# Designing a minibinder against a HigA antidote protein

The surface covered by the binder combines a loop near the target's N-terminus, a helix rich in glutamate, and a neighboring loop and helix that supply threonines and hydrophobic side chains. The target is an addiction module antidote protein of the HigA family, and the binder is a helical protein of 68 residues.

Target sequence: MTKNGMRPVHPGEILKEEYLEPLELTSAALARALGVSTPTVNDIVLQRRGVSADVALRLAACFETTPEFWLNLQLTYDLRKAEIERGSAIKAQVQRIAHCA

Starting binder: SDMIKEIVEKAESPEEVRRKIEKALEELDEMIENAEGDTYELKMKRDEAFLFLHWLKKNPEDWRKYLQ

A model of the two together, with the target as the first chain:
């Protein structure tokens, strides 16, 4: 994984700015298309909730992406956020265990 | 990725970076469409380029910060 200076980007930001806004879709309209509740979409857009595997499959079907597109955004965001917030503390706390190569 | 890093290192403006990354995306899309086997790594590169373009659009003046 290549380290770089980009800030972590939540999948809700991508959903809002690259899909909802350009397509002029409301959260309610997208929720109907996905078959989920409006709060589910709103909470992702407001970055209060991550994208689950279930929602990733629905987004992929709706927008003709792969489900992995959404799940990888979530994975990268979670990992980068954790590295920034706790990475040094975790590295200092965790003991390496040797293993056979 | 190494591709994005190299483009940013050599470019003279954020507009040059954007054009080169957009071209790379077009080439990646064609390679994915025409592939006869596993496309996972190509799709990962496409995803990285797409995310980078989103970020660059939000902060074009910060384009060299990618290298930090």
């Amino acid at each position: 994984m290549t380290k770089n200076g980009m800030r972590p980007v939540h999948p809700g930001e991508i959903l809002k700015e690259e899909y909802l806004e350009p397509l002029e879709l409301t959260s309610a309209a997208l929720a109907r298309a996905l078959g989920v509740s409006t709060p589910t979409v709103n909470d992702i857009v407001l970055q209060r909730r991550g994208v689950s595997a279930d929602v990733a499959l629905r987004l992929a079907a709706c927008f003709e992406t792969t489900p992995e597109f959404w799940l990888n955004l979530q994975l990268t965001y979670d990992l980068r956020k954790a590295e920034i917030e706790r990475g040094s503390a975790i590295k200092a706390q965790v003991q390496r265990i040797a293993h056979c190569a | 990725s190494d591709m994005i890093k190299e483009i940013v290192e050599k470019a003279e403006s954020p507009e040059e970076v954007r054009r080169k990354i957009e071209k790379a995306l077009e080439e990646l899309d064609e390679m994915i469409e025409n592939a006869e086997g596993d496309t996972y790594e190509l799709k990962m590169k496409r995803d990285e380029a797409f995310l980078f373009l989103h970020w660059l659009k939000k902060n074009p003046e910060d384009w060299r910060k990618y290298l930090q």

The binder's third helix makes most of the starting contacts, with its fourth helix lying against the target's N-terminal loop. Each mutant is built from and compared with the template, meaning the best design so far. All structures and binding effects here are computed estimates that only experiments could confirm.

## p.Phe50Trp + p.Leu51Met

Both substitutions fall in binder helix 3, where Phe50 rests on target Glu18 and Phe69, and Leu51 on target Met6, Val9 and Leu73. The mutant scores far below the template and has no reliable bound structure. A larger ring and a longer chain may crowd this hydrophobic patch, though their effects cannot be separated.

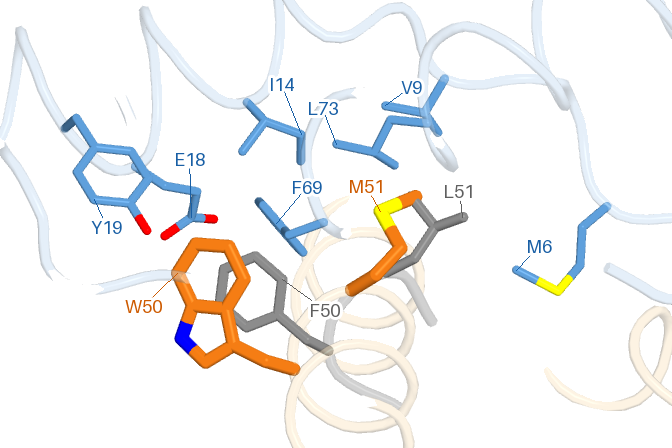
p.Phe50Trp + p.Leu51Met with target Val9, Glu18, Phe69 and Leu73, showing old side chains in gray, new ones in orange and target residues in blue. The close-ups each come from a single predicted structure, whose polar contacts are dashed; the discussion ignores those that don't recur across predictions.

## p.Ser1Ile + p.Tyr66Trp

The binder's Ser1 only grazes target Thr2. Tyr66, in helix 4, lies against target Asn4 and Met6 and shares a backbone hydrogen bond with Gly5. Computed binding goes down. Ile1 finds no lasting contact, and Trp66 keeps only Met6, suggesting that the larger ring fits the loop poorly.

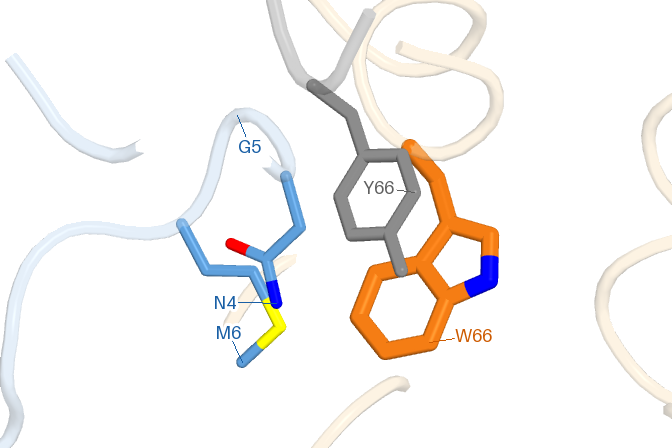
p.Tyr66Trp beside target Asn4, Gly5 and Met6.

## p.Leu51Asp + p.Gln68Met

Binder Leu51 sits among target Met6, Val9 and Leu73, while the terminal Gln68 brushes target Asn4 and Gly5. The pair is predicted to be very harmful, and the binder cannot be placed with confidence. Burying a carboxylate among nonpolar groups is costly, so Asp51 is the likelier cause, although it is not tested alone.

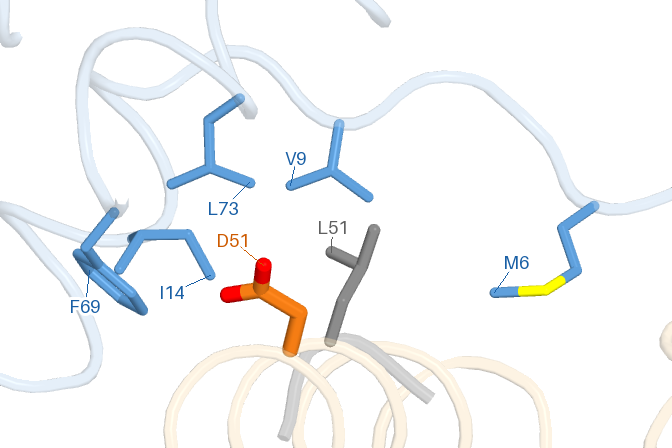
p.Leu51Asp among target Met6, Val9, Ile14, Phe69 and Leu73.

## p.Lys57Arg

In binder helix 3, Lys57 forms a salt bridge with target Glu18. The substitution is predicted to be harmless but offers no advantage, so the template stays. Arginine makes the same bridge, and either positive side chain appears to serve.

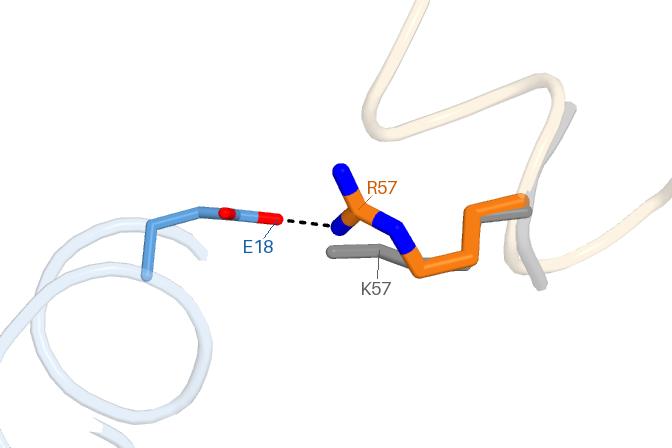
p.Lys57Arg next to target Glu18.

## p.Tyr66Trp

Binder Tyr66, which contacts target Asn4, Gly5 and Met6, is now replaced alone. The mutant underperforms in silico. Tryptophan again retains only Met6, and new contacts along helix 3 apparently fail to compensate. This substitution is therefore enough to lower the score without p.Ser1Ile.

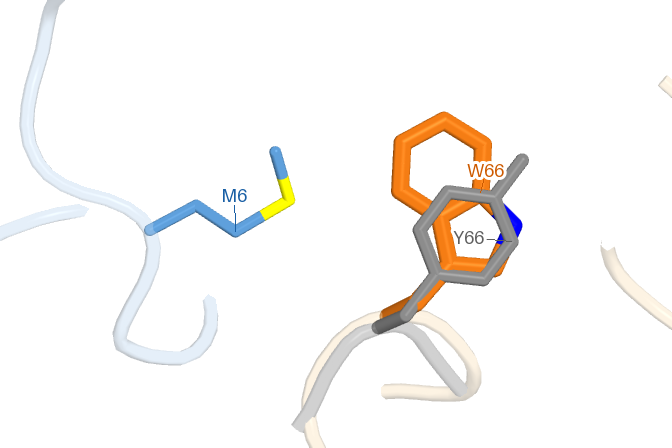
p.Tyr66Trp near target Met6, with the old binder laid onto the new pose.

## p.Lys58Tyr + p.Tyr66Asn

Lys58 of binder helix 3 leans on target Glu17 and pairs with its charge, while Tyr66 covers the target's N-terminal loop. By the score, the mutant is far inferior. No dependable pose emerges. Removing a positive charge and an aromatic surface together may weaken two parts of the interface, but the share of each is unknown.

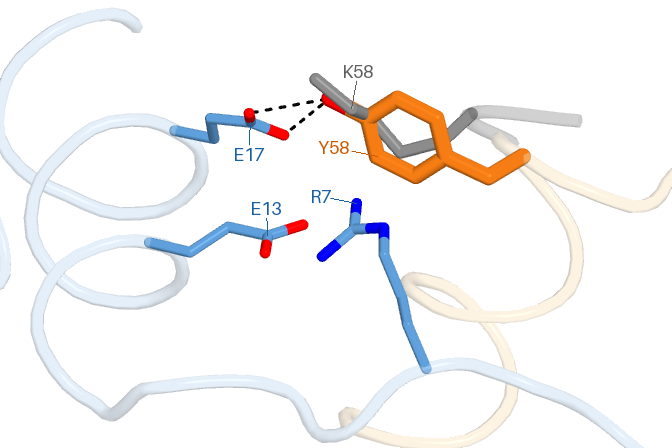
p.Lys58Tyr with target Arg7, Glu13 and Glu17.

## p.Ile21Met + p.Asp62Glu

Neither Ile21, in binder helix 2, nor Asp62, in a loop, has a stable contact with the target. The mutant scores above the template and replaces it. The new residues also stay clear of the target. Elsewhere, binder Lys65 gains a backbone hydrogen bond with target Gly5, and Leu51 loses touch with target Met6. A small adjustment of the binder's fold is possible, but direct contacts do not explain the gain.

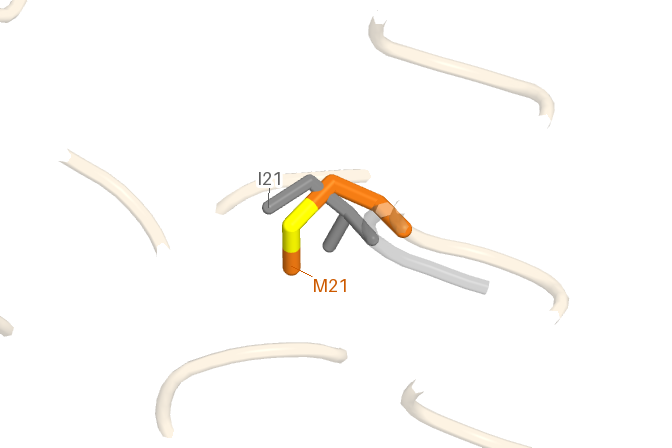
p.Ile21Met, with no target residue close enough to draw.

## p.Met44Glu + p.Asn59Glu

Met44 of binder helix 3 lies against target Glu68, and Asn59, in the loop after that helix, makes only glancing contact with target Arg7. Computed binding goes up, and both substitutions are carried forward.

Glu59 now forms a salt bridge with Arg7, while Glu44 just skims target Thr66. Binder Tyr40 gains hydrogen bonding to target Glu68, and Asp47 to the backbone of target Thr66. Both the new charge pair and this rearrangement could contribute, so neither substitution can take sole credit.

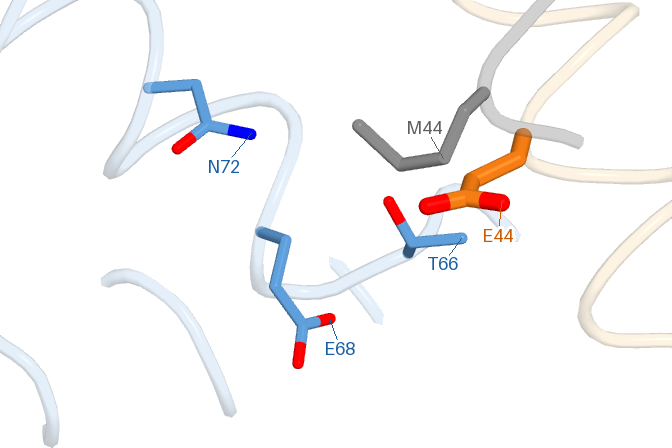
p.Met44Glu near target Thr66, Glu68 and Asn72.

## p.Trp55Tyr

In the current template, Trp55 of helix 3 covers target Met6 and Val9 and donates a hydrogen bond to the backbone of Arg7. The mutant scores level with the template and is not adopted. Tyrosine preserves those interactions and also leans on Arg7, although binder Leu51 and His54 lose contact with Val9. Another aromatic hydrogen-bond donor seems adequate in this setting.

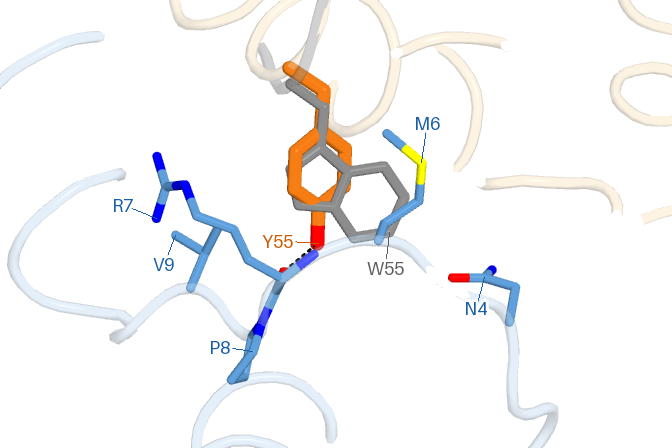
p.Trp55Tyr beside target Met6, Arg7 and Val9.

## p.Asp47Gly + p.Lys65Pro

Asp47, in binder helix 3, hydrogen-bonds to target Thr66, including its backbone, and touches Phe69. Lys65, in helix 4, makes the backbone bond with target Gly5. The mutant underperforms badly in silico.

Gly47 hardly reaches Phe69, Pro65 only grazes target Lys3, and the hydrogen bonds at both positions disappear. Glycine has no side chain, proline has no backbone NH, and both tend to destabilize helices, so either could be responsible.

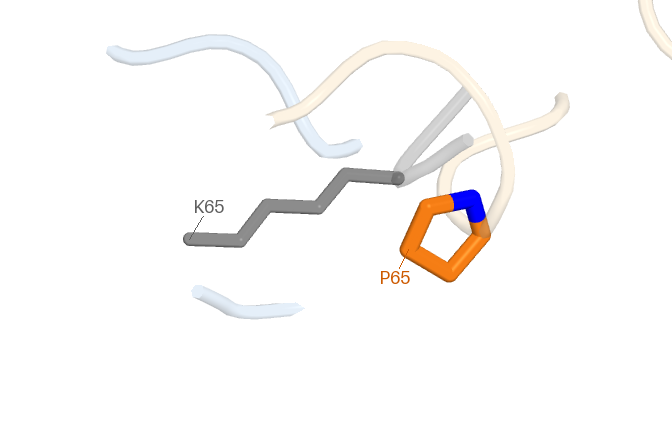
p.Lys65Pro, with the old binder laid onto the new pose and no target residue close enough to draw.

## p.Lys58Met

Binder Lys58 both rests on target Glu17 and forms a salt bridge with it. Computed binding holds about steady, and the template is retained. Methionine keeps the packing without the charge, so this bridge appears dispensable. That hints that charge loss alone does not account for the result with p.Lys58Tyr + p.Tyr66Asn, though the template has since changed.

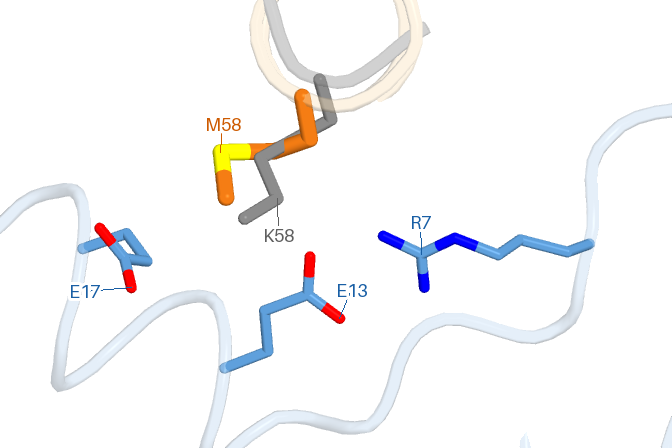
p.Lys58Met with target Arg7, Glu13 and Glu17.

## p.Phe50Leu

Binder Phe50 now contacts target Glu18, Tyr19 and Phe69. This substitution is predicted to be helpful, and the mutant becomes the template.

Leucine keeps Glu18 and Tyr19 but gives up Phe69. Meanwhile, binder Leu51 reaches target Ile14, Asp47 meets target Thr65, and Lys43 meets target Glu64. The smaller side chain may let helix 3 seat more snugly, which would also fit the poor showing of the mutant containing Trp50.

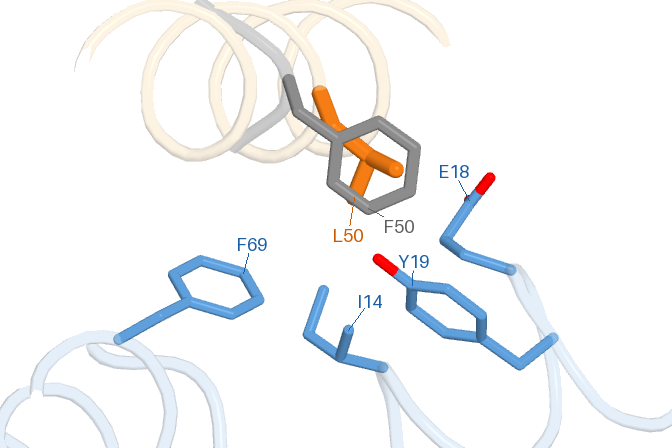
p.Phe50Leu among target Ile14, Glu18, Tyr19 and Phe69.

## p.Lys5Glu + p.Lys57Arg

Lys5, in binder helix 1, makes no persistent contact, while Lys57 pairs with target Glu18. The mutant is comparable to the template by the score and is set aside. Glu5 stays off the target and Arg57 preserves the bridge, which probably explains the tie.

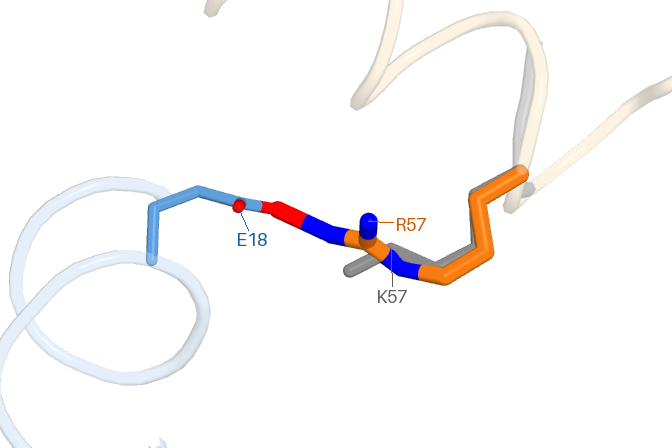
p.Lys57Arg beside target Glu18.

## p.Ala35Gly + p.Trp55Tyr

Ala35 sits in a binder loop without steady target contact. Trp55 now covers target Asn4, Met6 and Val9 and bonds to the Arg7 backbone. Together, the substitutions are predicted to be harmful.

Gly35 makes no contact either. Tyr55 keeps the hydrogen bond but misses Asn4 and Val9, and binder Leu51 and His54 also lose Val9. Since tyrosine is tolerated in an earlier template, the cause may be a looser loop at Gly35, a poorer fit in the Leu50 background, or both.

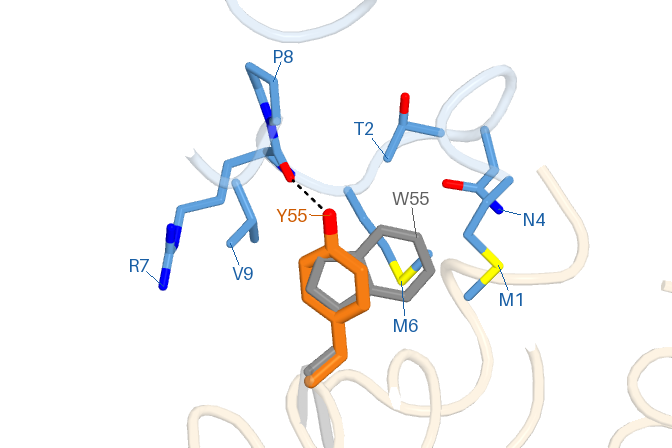
p.Trp55Tyr with target Asn4, Met6, Arg7 and Val9.

## p.Lys57Arg

Binder Lys57, the partner of target Glu18, is replaced alone in the current template. The mutant performs on a par in silico, so lysine stays. Arginine again forms the bridge, supporting the view that the two are interchangeable here.

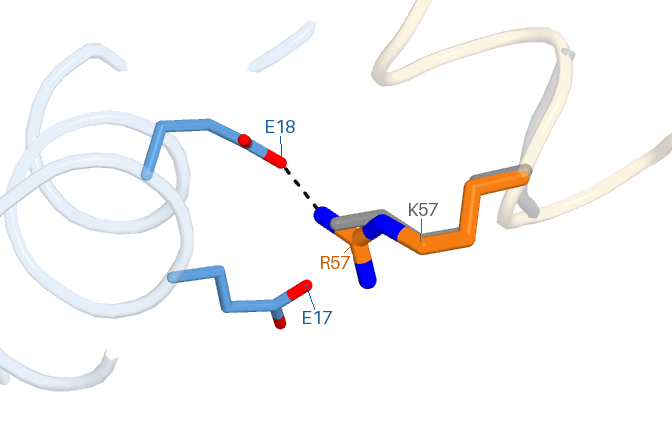
p.Lys57Arg near target Glu17 and Glu18.

## p.Thr39Leu

Thr39 lies in the binder loop just before helix 3 and has no sustained contact with the target. Computed binding goes down sharply. Leu39 makes no contact either, while binder Tyr40 loses packing against target Glu68 and Leu51 against target Ile14. These changes hardly explain so large a drop. Threonine often caps the start of a helix, which leucine cannot do, so the damage may lie within the binder.

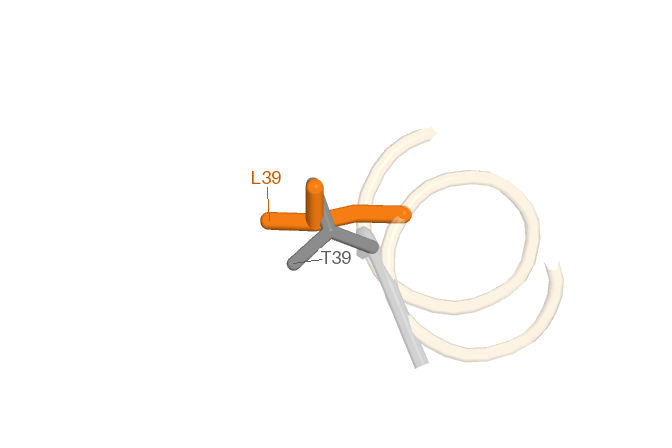
p.Thr39Leu, with no target residue near enough to be shown.

## The final design

The best design carries p.Ile21Met + p.Met44Glu + p.Phe50Leu + p.Asn59Glu + p.Asp62Glu. It scores far above the starting binder, and its interface is predicted with confidence.

Final binder: SDMIKEIVEKAESPEEVRRKMEKALEELDEMIENAEGDTYELKEKRDEALLFLHWLKKEPEEWRKYLQ

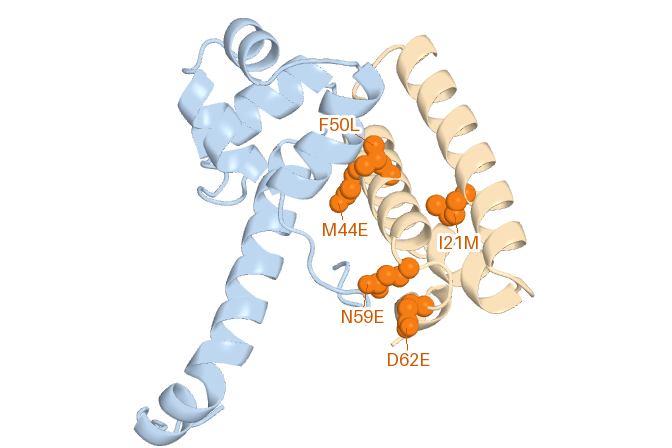
The final complex, with the target in pale blue, the binder in pale orange and side chains that differ from the start as orange spheres.

## What this target wants from a binder

The predictions favor a helix with medium-sized hydrophobic side chains at its center: Leu50 against target Glu18 and Tyr19, and Leu51 against target Val9, Ile14, Phe69 and Leu73. Along the target's N-terminal loop, they favor the aromatic binder residues Trp55 and Tyr66, with backbone hydrogen bonds from Lys65 and Gln68 to target Gly5.

Polar contacts surround this core in the model. Binder Tyr40, Arg46 and Asp47 bond to target Glu68, Glu64 and Thr66, respectively. Binder His54, never varied, bonds to target Glu13 and Glu18. Lysine or arginine at binder position 57 suits target Glu18, and Glu59 complements target Arg7, whereas the charge at binder position 58 seems optional.

The predictions disfavor tryptophan at binder position 66 and leucine at 39. On the weaker evidence of paired substitutions, they also argue against extra bulk at 50, a charge at 51, a small polar residue at 66, and glycine or proline in the contacting helices.